# Reshaping a nanobody against a thioredoxin-like protein

The starting design was a 119-residue nanobody that set all three CDR loops against an acidic patch of helices and loops on its target, a thioredoxin-like fold domain-containing protein from Actinomycetota. Every structure here was modelled, and each gain, loss or tie is an estimate from computation rather than a measurement.

Target sequence: MANNPPLDLTLTPINGPGRSVNAWISMFHLVFVALDPSNERSRRILDTATRVFDTYDEADCRVAWLVAGDAADTRKFLGPLADEVLTFIDPDYTAIKAFGLATLPAIVHLGVDGSIANATEGWDPAGWRKLTDELSRVLKWTQPPIPWPTDPAPFDGAPLRALA

Starting nanobody: QVQLAETGGGLVQPGGARTLSCAASESIFLFKYIGWYRQAPGKPRELVAEINRFGATTYGDSLKGRFTISRDNAANTVNLQMNNLAPEDTALYYCNARRKSQGEWVEYWGQGTQVTVSS

Computed backbone of the complex, before any changes:
């Protein structure tokens, strides 16, 4: 499922210079939600992911989007959310592949040691709750409510069309 | 530009009730926090109530149980129900909204609506 990435893998923000994974995690855990902007399953989880990011916005971790698309697709898909939250673009799917993600959306917790602490593909409330429970424990932080009454029903991730 | 518009202020008798409404020119989902502050003459501005985008609320210390904040996503408003009003509630009430942009908090204020509690 998810793989530890190379530490020299470049993650490129939509609004700034690319930096290595090692640089992004040097002082902070990295928690990201990976999205396919061409797939409505990814749109269905945006509110849920935003609630998770809001919970941790003052915690000692980086929360981020990782979008399987270029800057234009990302801005169209996320709108103001791309400005609010650190947003990596991945037009060639290099990062998605390096993390070993087969289906999107997905949530991933990369620890400061460069290892995947948790990952869940699709919207699986139990998997998302397990990830956020452990993150909150490590950070000594409050947990987001998962699930929440406005969350969608659980669903599997979908493969990226370009990988077929 | 984001604009916040308050309505619902005015004169009210002690023990009365009033609902304030804050309308935003953008979707209220844009804001991580939106709510109400008040300022009486000669006093510092204080938090009355705020609500985050998933519905969690925070109230100022002196307002226990008398005020209720709610969000109405369909109307794109945040409302403050004020009950059992007393003269100490006389103040200018401001809508406030906050979001992050590129790592920095961006804060928006309305012009305020006066609530006056008098016999």
């Amino acid at each position: 499922m998810a793989n530890n990435p190379p530490l020299d893998l470049t993650l490129t923000p939509i609004n700034g210079p690319g930096r290595s994974v090692n640089a992004w995690i040097s002082m902070f855990h990295l928690v990201f939600v990976a999205l396919d902007p061409s797939n409505e399953r990814s749109r269905r989880i945006l509110d849920t992911a935003t609630r998770v990011f809001d919970t941790y916005d003052e915690a000692d971790c980086r929360v981020a989007w990782l979008v399987a698309g270029d800057a234009a697709d990302t801005r169209k898909f996320l709108g103001p959310l791309a400005d609010e939250v650190l947003t990596f673009i991945d037009p060639d799917y290099t990062a998605i592949k390096a993390f070993g993600l087969a289906t999107l959306p997905a949530i991933v917790h990369l620890g400061v040691d460069g290892s995947i602490a948790n990952a869940t593909e699709g919207w699986d409330p139990a998997g998302w709750r397990k990830l956020t429970d452990e993150l909150s424990r490590v950070l000594k932080w409050t947990q987001p409510p998962i699930p929440w009454p406005t969350d969608p029903a659980p669903f599997d991730g979908a493969p990226l069309r370009a990988l077929a | 530009q984001v604009q916040l518009a308050e309505t619902g202020g005015g004169l009210v008798q002690p023990g009365g009730a009033r609902t304030l409404s804050c309308a935003a020119s953008e979707s209220i989902f844009l804001f991580k926090y939106i709510g109400w502050y008040r300022q009486a003459p000669g006093k510092p501005r204080e938090l009355v109530a705020e609500i985050n985008r998933f519905g969690a609320t925070t109230y100022g210390d002196s307002l226990k149980g008398r005020f209720t904040i709610s969000r109405d996503n369909a109307a794109n408003t945040v409302n403050l129900q004020m009950n059992n009003l007393a003269p100490e509630d006389t103040a200018l009430y401001y809508c406030n909204a906050r979001r992050k942009s590129q790592g920095e908090w961006v804060e928006y204020w309305g012009q305020g609506t006066q609530v006056t509690v008098s016999s």

Numbering runs sequentially along each chain, without an antibody scheme. In CDR1, F29 lay against target D47 and T50, L30 touched target P80, and K32 formed salt bridges with target D54, D57 and E84. In CDR2, R53 paired with target D54 and E84, while F54 rested on target R51. From CDR3, K100 and W105 reached target E58, and S101 and Q102 hydrogen-bonded to target D83.

All changes were made in the nanobody, and each trial was built on and compared with the incumbent, the best design up to that point.

## Trial 1: L30Y and S101F

L30 in CDR1 had touched target P80, and S101 in CDR3 had hydrogen-bonded to target D83. Together the changes were expected to enhance affinity, and both were carried forward. Y30 spanned target P80 and L81, while F101 lay against D83. Nanobody F29 also reached L81, and K100 gained a salt bridge to target D57. Fuller burial of the nonpolar P80–L81 patch probably helped, though neither change can be credited alone.

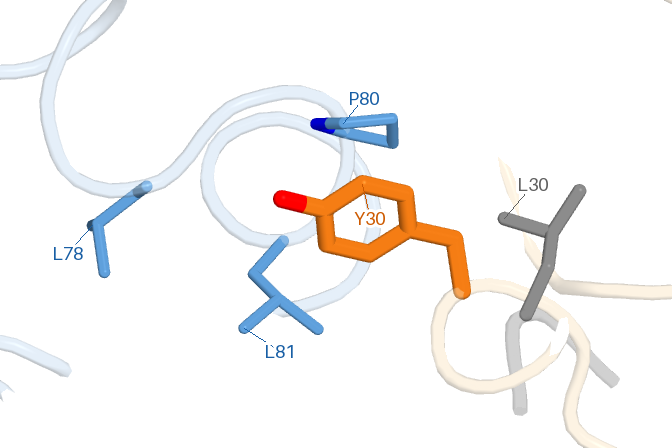
L30Y beside target L78, P80 and L81, with the old side chain gray, the new one orange and target residues blue. These views use one predicted model apiece and draw its polar contacts as dashes; the text goes by what most predictions agree on, which may be fewer bonds.

## Trial 2: Y30K

Lysine replaced the tyrosine covering target P80 and L81. Computed binding went down sharply, and the incumbent stayed. No reliable pose emerged. Even on an acidic target, a positive charge seemed a poor substitute for a ring at this nonpolar spot.

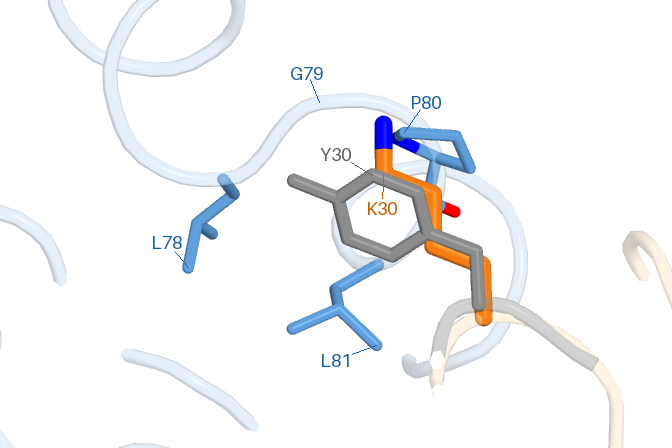
Y30K laid onto the earlier design's pose, near target L78, G79, P80 and L81.

## Trial 3: Y30R and F54Y

Y30 had covered target P80 and L81, and F54 in CDR2 had rested on target R51. The pair was computed to be strongly unfavorable and was dropped. The nanobody could not be placed with confidence. Arginine may have shared lysine's problem at position 30, but the added hydroxyl at 54 could also have contributed.

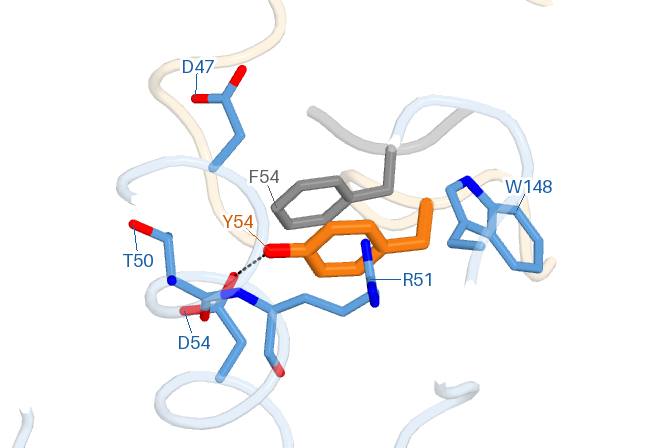
F54Y among target D47, T50, R51, D54 and W148.

## Trial 4: F29M

F29 in CDR1 had lain across target D47, T50 and L81. Methionine there was expected to reduce affinity greatly, so phenylalanine stayed. M29 touched target L46 and D47 but left T50 and L81, and nanobody Q102 lost a hydrogen bond to target D83. A narrow, flexible chain apparently could not bridge the two helices as the flat ring had.

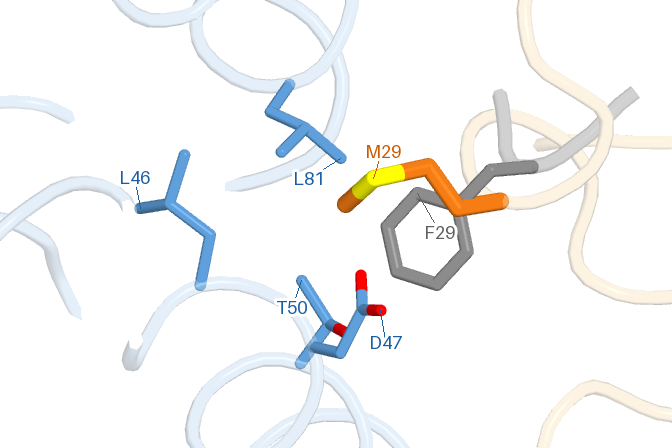
F29M with target L46, D47, T50 and L81.

## Trial 5: N52E

N52 in CDR2 had made no lasting contact with the target. With glutamate there, computed binding went up, and this design became the incumbent.

E52 made no lasting contact either. Nanobody K32, however, gave up its salt bridges to target D54 and E84, kept the one to D57, and settled against D54 with a hydrogen bond to its backbone. Nanobody Q102 also packed against target D83. The effect was presumably indirect, and the contacts do not fully explain it.

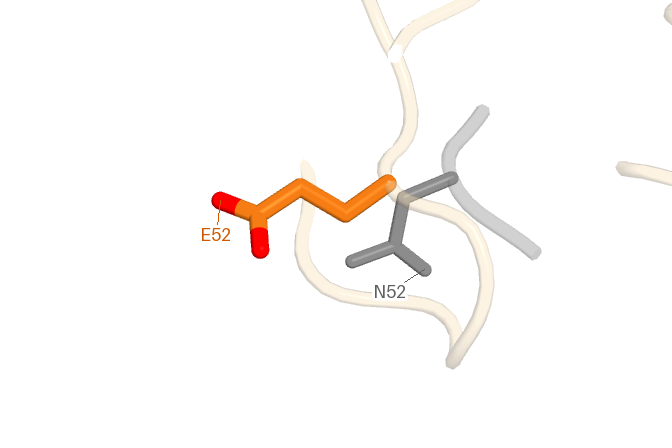
N52E, with no target residue close enough to be drawn.

## Trial 6: Y30S

Serine took the place of the ring over target P80 and L81. The change was computed to be highly unfavorable and was not kept. The model found no convincing pose. Like lysine, serine is polar, and it is also probably too short to cover the patch.

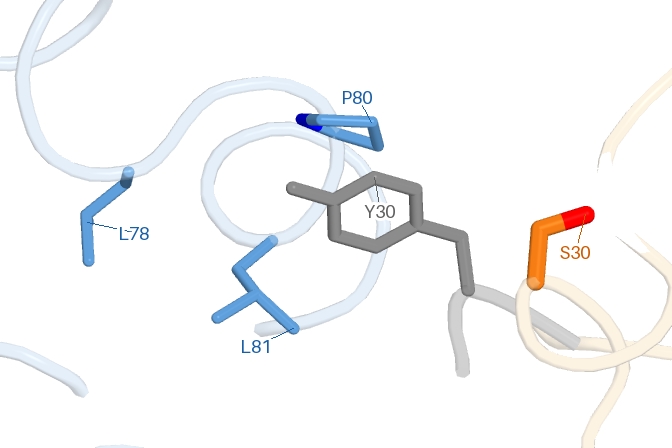
Y30S near target L78, P80 and L81.

## Trial 7: Y30R and F54Y

This pair returned on the E52 background, where Y30 covered target P80 and L81 and F54 touched target T50 and R51. Again computed binding went down steeply, leaving the incumbent in place. The pose remained uncertain, so E52 had not made the pair tolerable, and the two changes still could not be separated.

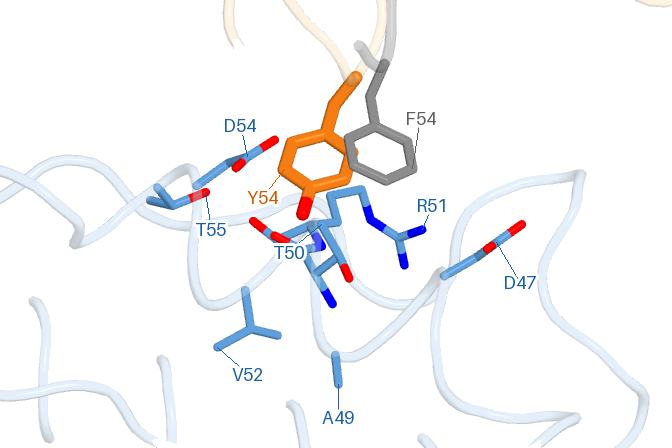
F54Y laid onto the earlier design's pose, near target D47, T50, R51 and D54.

## Trial 8: F54V

Nanobody F54 had leaned on target T50 and R51. Valine was expected to reduce affinity, and the incumbent held. V54 touched target R51 and D54 but not T50. Nanobody K32 lost its hydrogen bond to the D54 backbone, and Q102 no longer packed on target D83. A small branched group likely offered the helix less surface than a ring, which can lie along an arginine side chain.

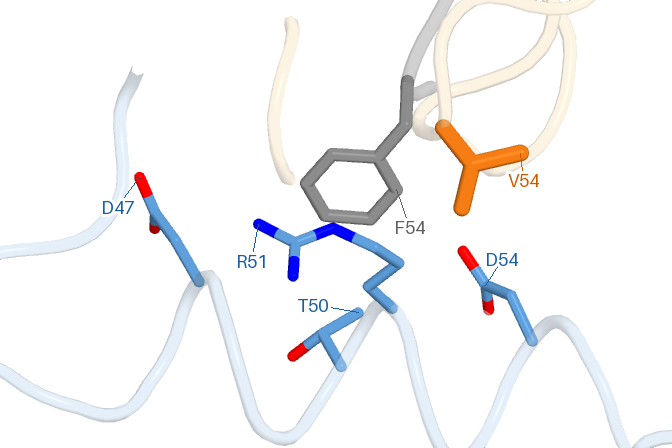
F54V beside target D47, T50, R51 and D54.

## Trial 9: F29Y and Y30V

Between them, these CDR1 rings had covered target D47, T50, P80 and L81. The double change was computed to be unfavorable and was set aside. Y29 hydrogen-bonded to target D47 but left T50 and L81, and V30 reached only P80. Nanobody Q102 also lost contacts with target N15 and D83. The new hydrogen bond apparently did not repay the lost packing, though the cost cannot be assigned to either change.

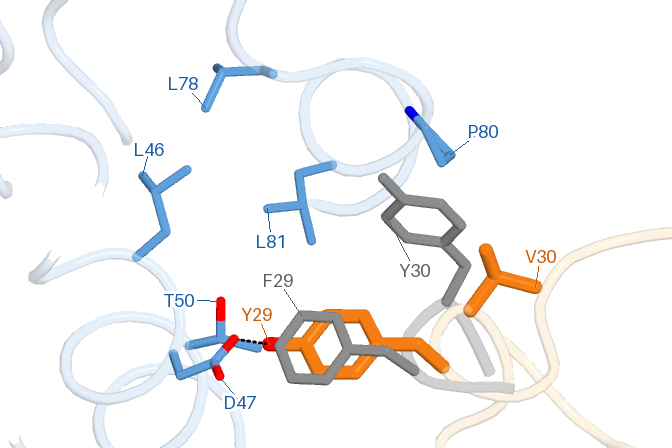
F29Y and Y30V with target D47, T50, P80 and L81.

## Trial 10: R53H and F101L

R53 in CDR2 had rested on target T50 and formed salt bridges with target D54 and E84, while F101 lay on target D83. These changes were expected to reduce affinity substantially, and neither was kept. No dependable pose was found. Losing the salt bridges was a plausible cause, but the ring at 101 had gone too.

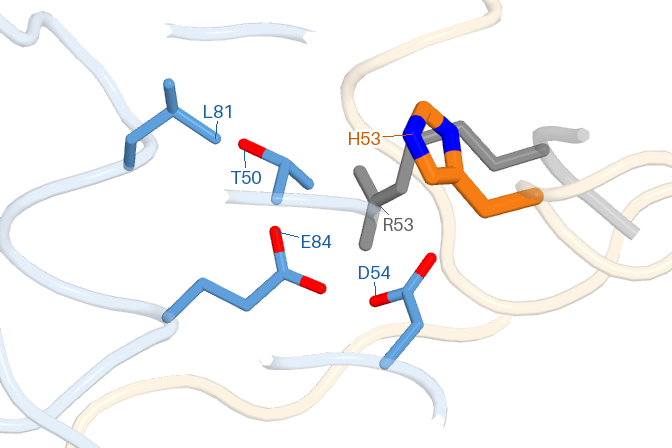
R53H laid onto the earlier design's pose, near target T50, D54, L81 and E84.

## Trial 11: F54P

Proline replaced the ring that sat on target T50 and R51. Computed binding went down a long way, and F54 was retained. P54 only grazed target R51 and D54. Nanobody R99 came to rest on target P80, while Q102 stopped packing against D83. Like valine, proline supplied less surface, and its constrained backbone may also have distorted CDR2.

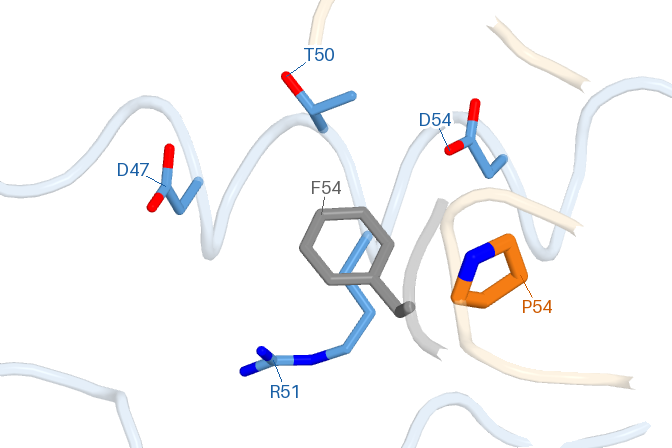
F54P near target D47, T50, R51 and D54.

## Trial 12: F101Y

F101 had lain against target D83. Adding a hydroxyl left computed binding essentially unchanged, and the incumbent kept its phenylalanine. Y101 made the same contact, suggesting that the ring did the packing and the hydroxyl added little.

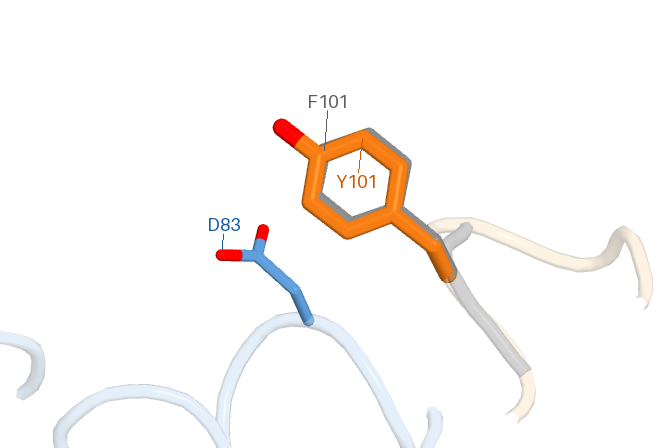
F101Y against target D83.

## Trial 13: R99S and F101Y

In CDR3, R99 had only brushed target P80 and E84, and F101 had rested on D83. The combination was computed to be very unfavorable and was discarded. It gave no trustworthy pose. Since F101Y alone had been neutral, R99S was the likely cause. Arginine's light contacts do not explain so large a loss, but it may have supported the loop or complemented the target's negative charge.

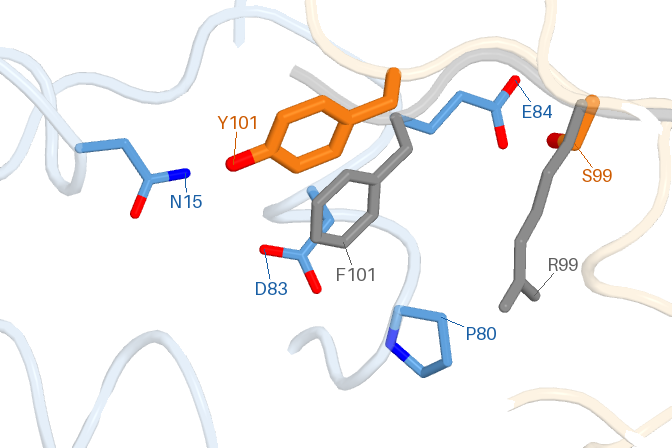
R99S and F101Y with target N15, P80, D83 and E84.

## Trial 14: Y30L and K32Y

Y30 had covered target P80 and L81, while K32 held the backbone of target D54 and the carboxylate of D57. The pair was expected to reduce affinity severely, so the incumbent stood. The complex had no well-defined arrangement. Leucine at 30 had allowed a pose in the starting design, which casts suspicion on the lost lysine, although K32Y was never tested alone.

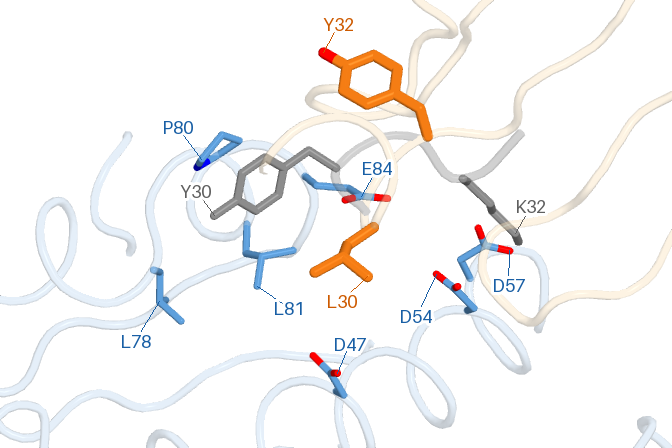
Y30L and K32Y laid onto the earlier design's pose, near target D54, D57, P80, L81 and E84.

## Trial 15: R53H

This time only the arginine bridging target D54 and E84 was changed. Computed binding went down drastically, and R53 stayed. With no confident placement again, R53H was enough by itself to produce the kind of loss seen in trial 10. Histidine, shorter and mostly uncharged, probably could not hold both carboxylates.

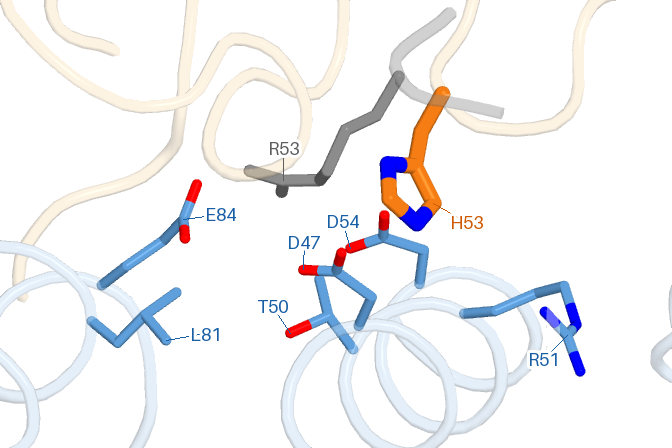
R53H among target T50, D54, L81 and E84.

## Trial 16: R53L and F101L

Leucines replaced R53, which had contacted target T50, D54 and E84, and F101, which had touched target D83. The result was computed to be markedly unfavorable, and the incumbent remained. No credible pose formed. Leucine cannot make salt bridges, which fits the histidine result, but the share due to F101L stayed unknown.

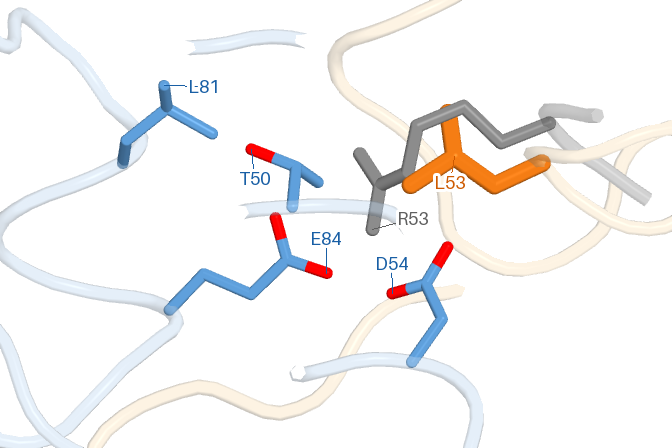
R53L laid onto the earlier design's pose, near target T50, D54, L81 and E84.

## The final design and what the target wants

The best design came from trial 5 and carried L30Y, N52E and S101F. Its predicted binding was far better than that of the starting design, and its interface was modelled with moderate confidence.

Final nanobody: QVQLAETGGGLVQPGGARTLSCAASESIFYFKYIGWYRQAPGKPRELVAEIERFGATTYGDSLKGRFTISRDNAANTVNLQMNNLAPEDTALYYCNARRKFQGEWVEYWGQGTQVTVSS

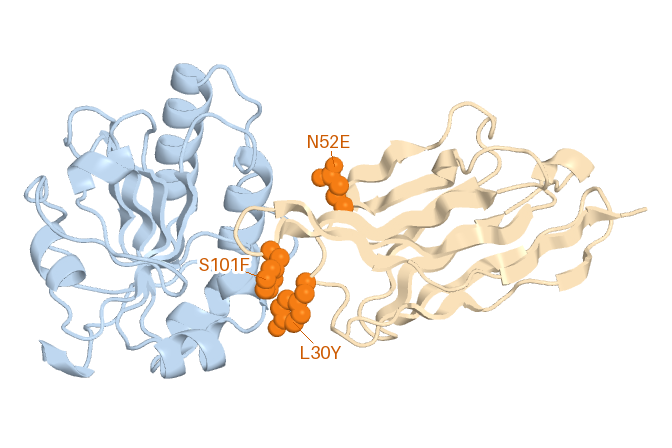
The whole final complex, with the target pale blue, the nanobody pale orange and the side chains that differ from the start as orange spheres.

The predictions favored aromatic rings over the target's exposed helical surface: nanobody F29 across target D47, T50 and L81, Y30 over P80 and L81, and F54 along T50 and R51. At position 101, phenylalanine and tyrosine served about equally against target D83, which nanobody Q102 also held through hydrogen bonds.

They also favored long, positively charged side chains facing the acidic residues. The clearest case was nanobody R53 between target D54 and E84. K32 paired with target D57 and K100 with E58, though neither was tested alone. R99 appeared worth keeping despite its light contact, and glutamate was preferred to asparagine at 52, just outside the interface.

The changes to avoid, by these predictions, were trading the rings at 29 and 54 for aliphatic side chains, putting a positive or small polar residue at 30, and removing the arginine at 53.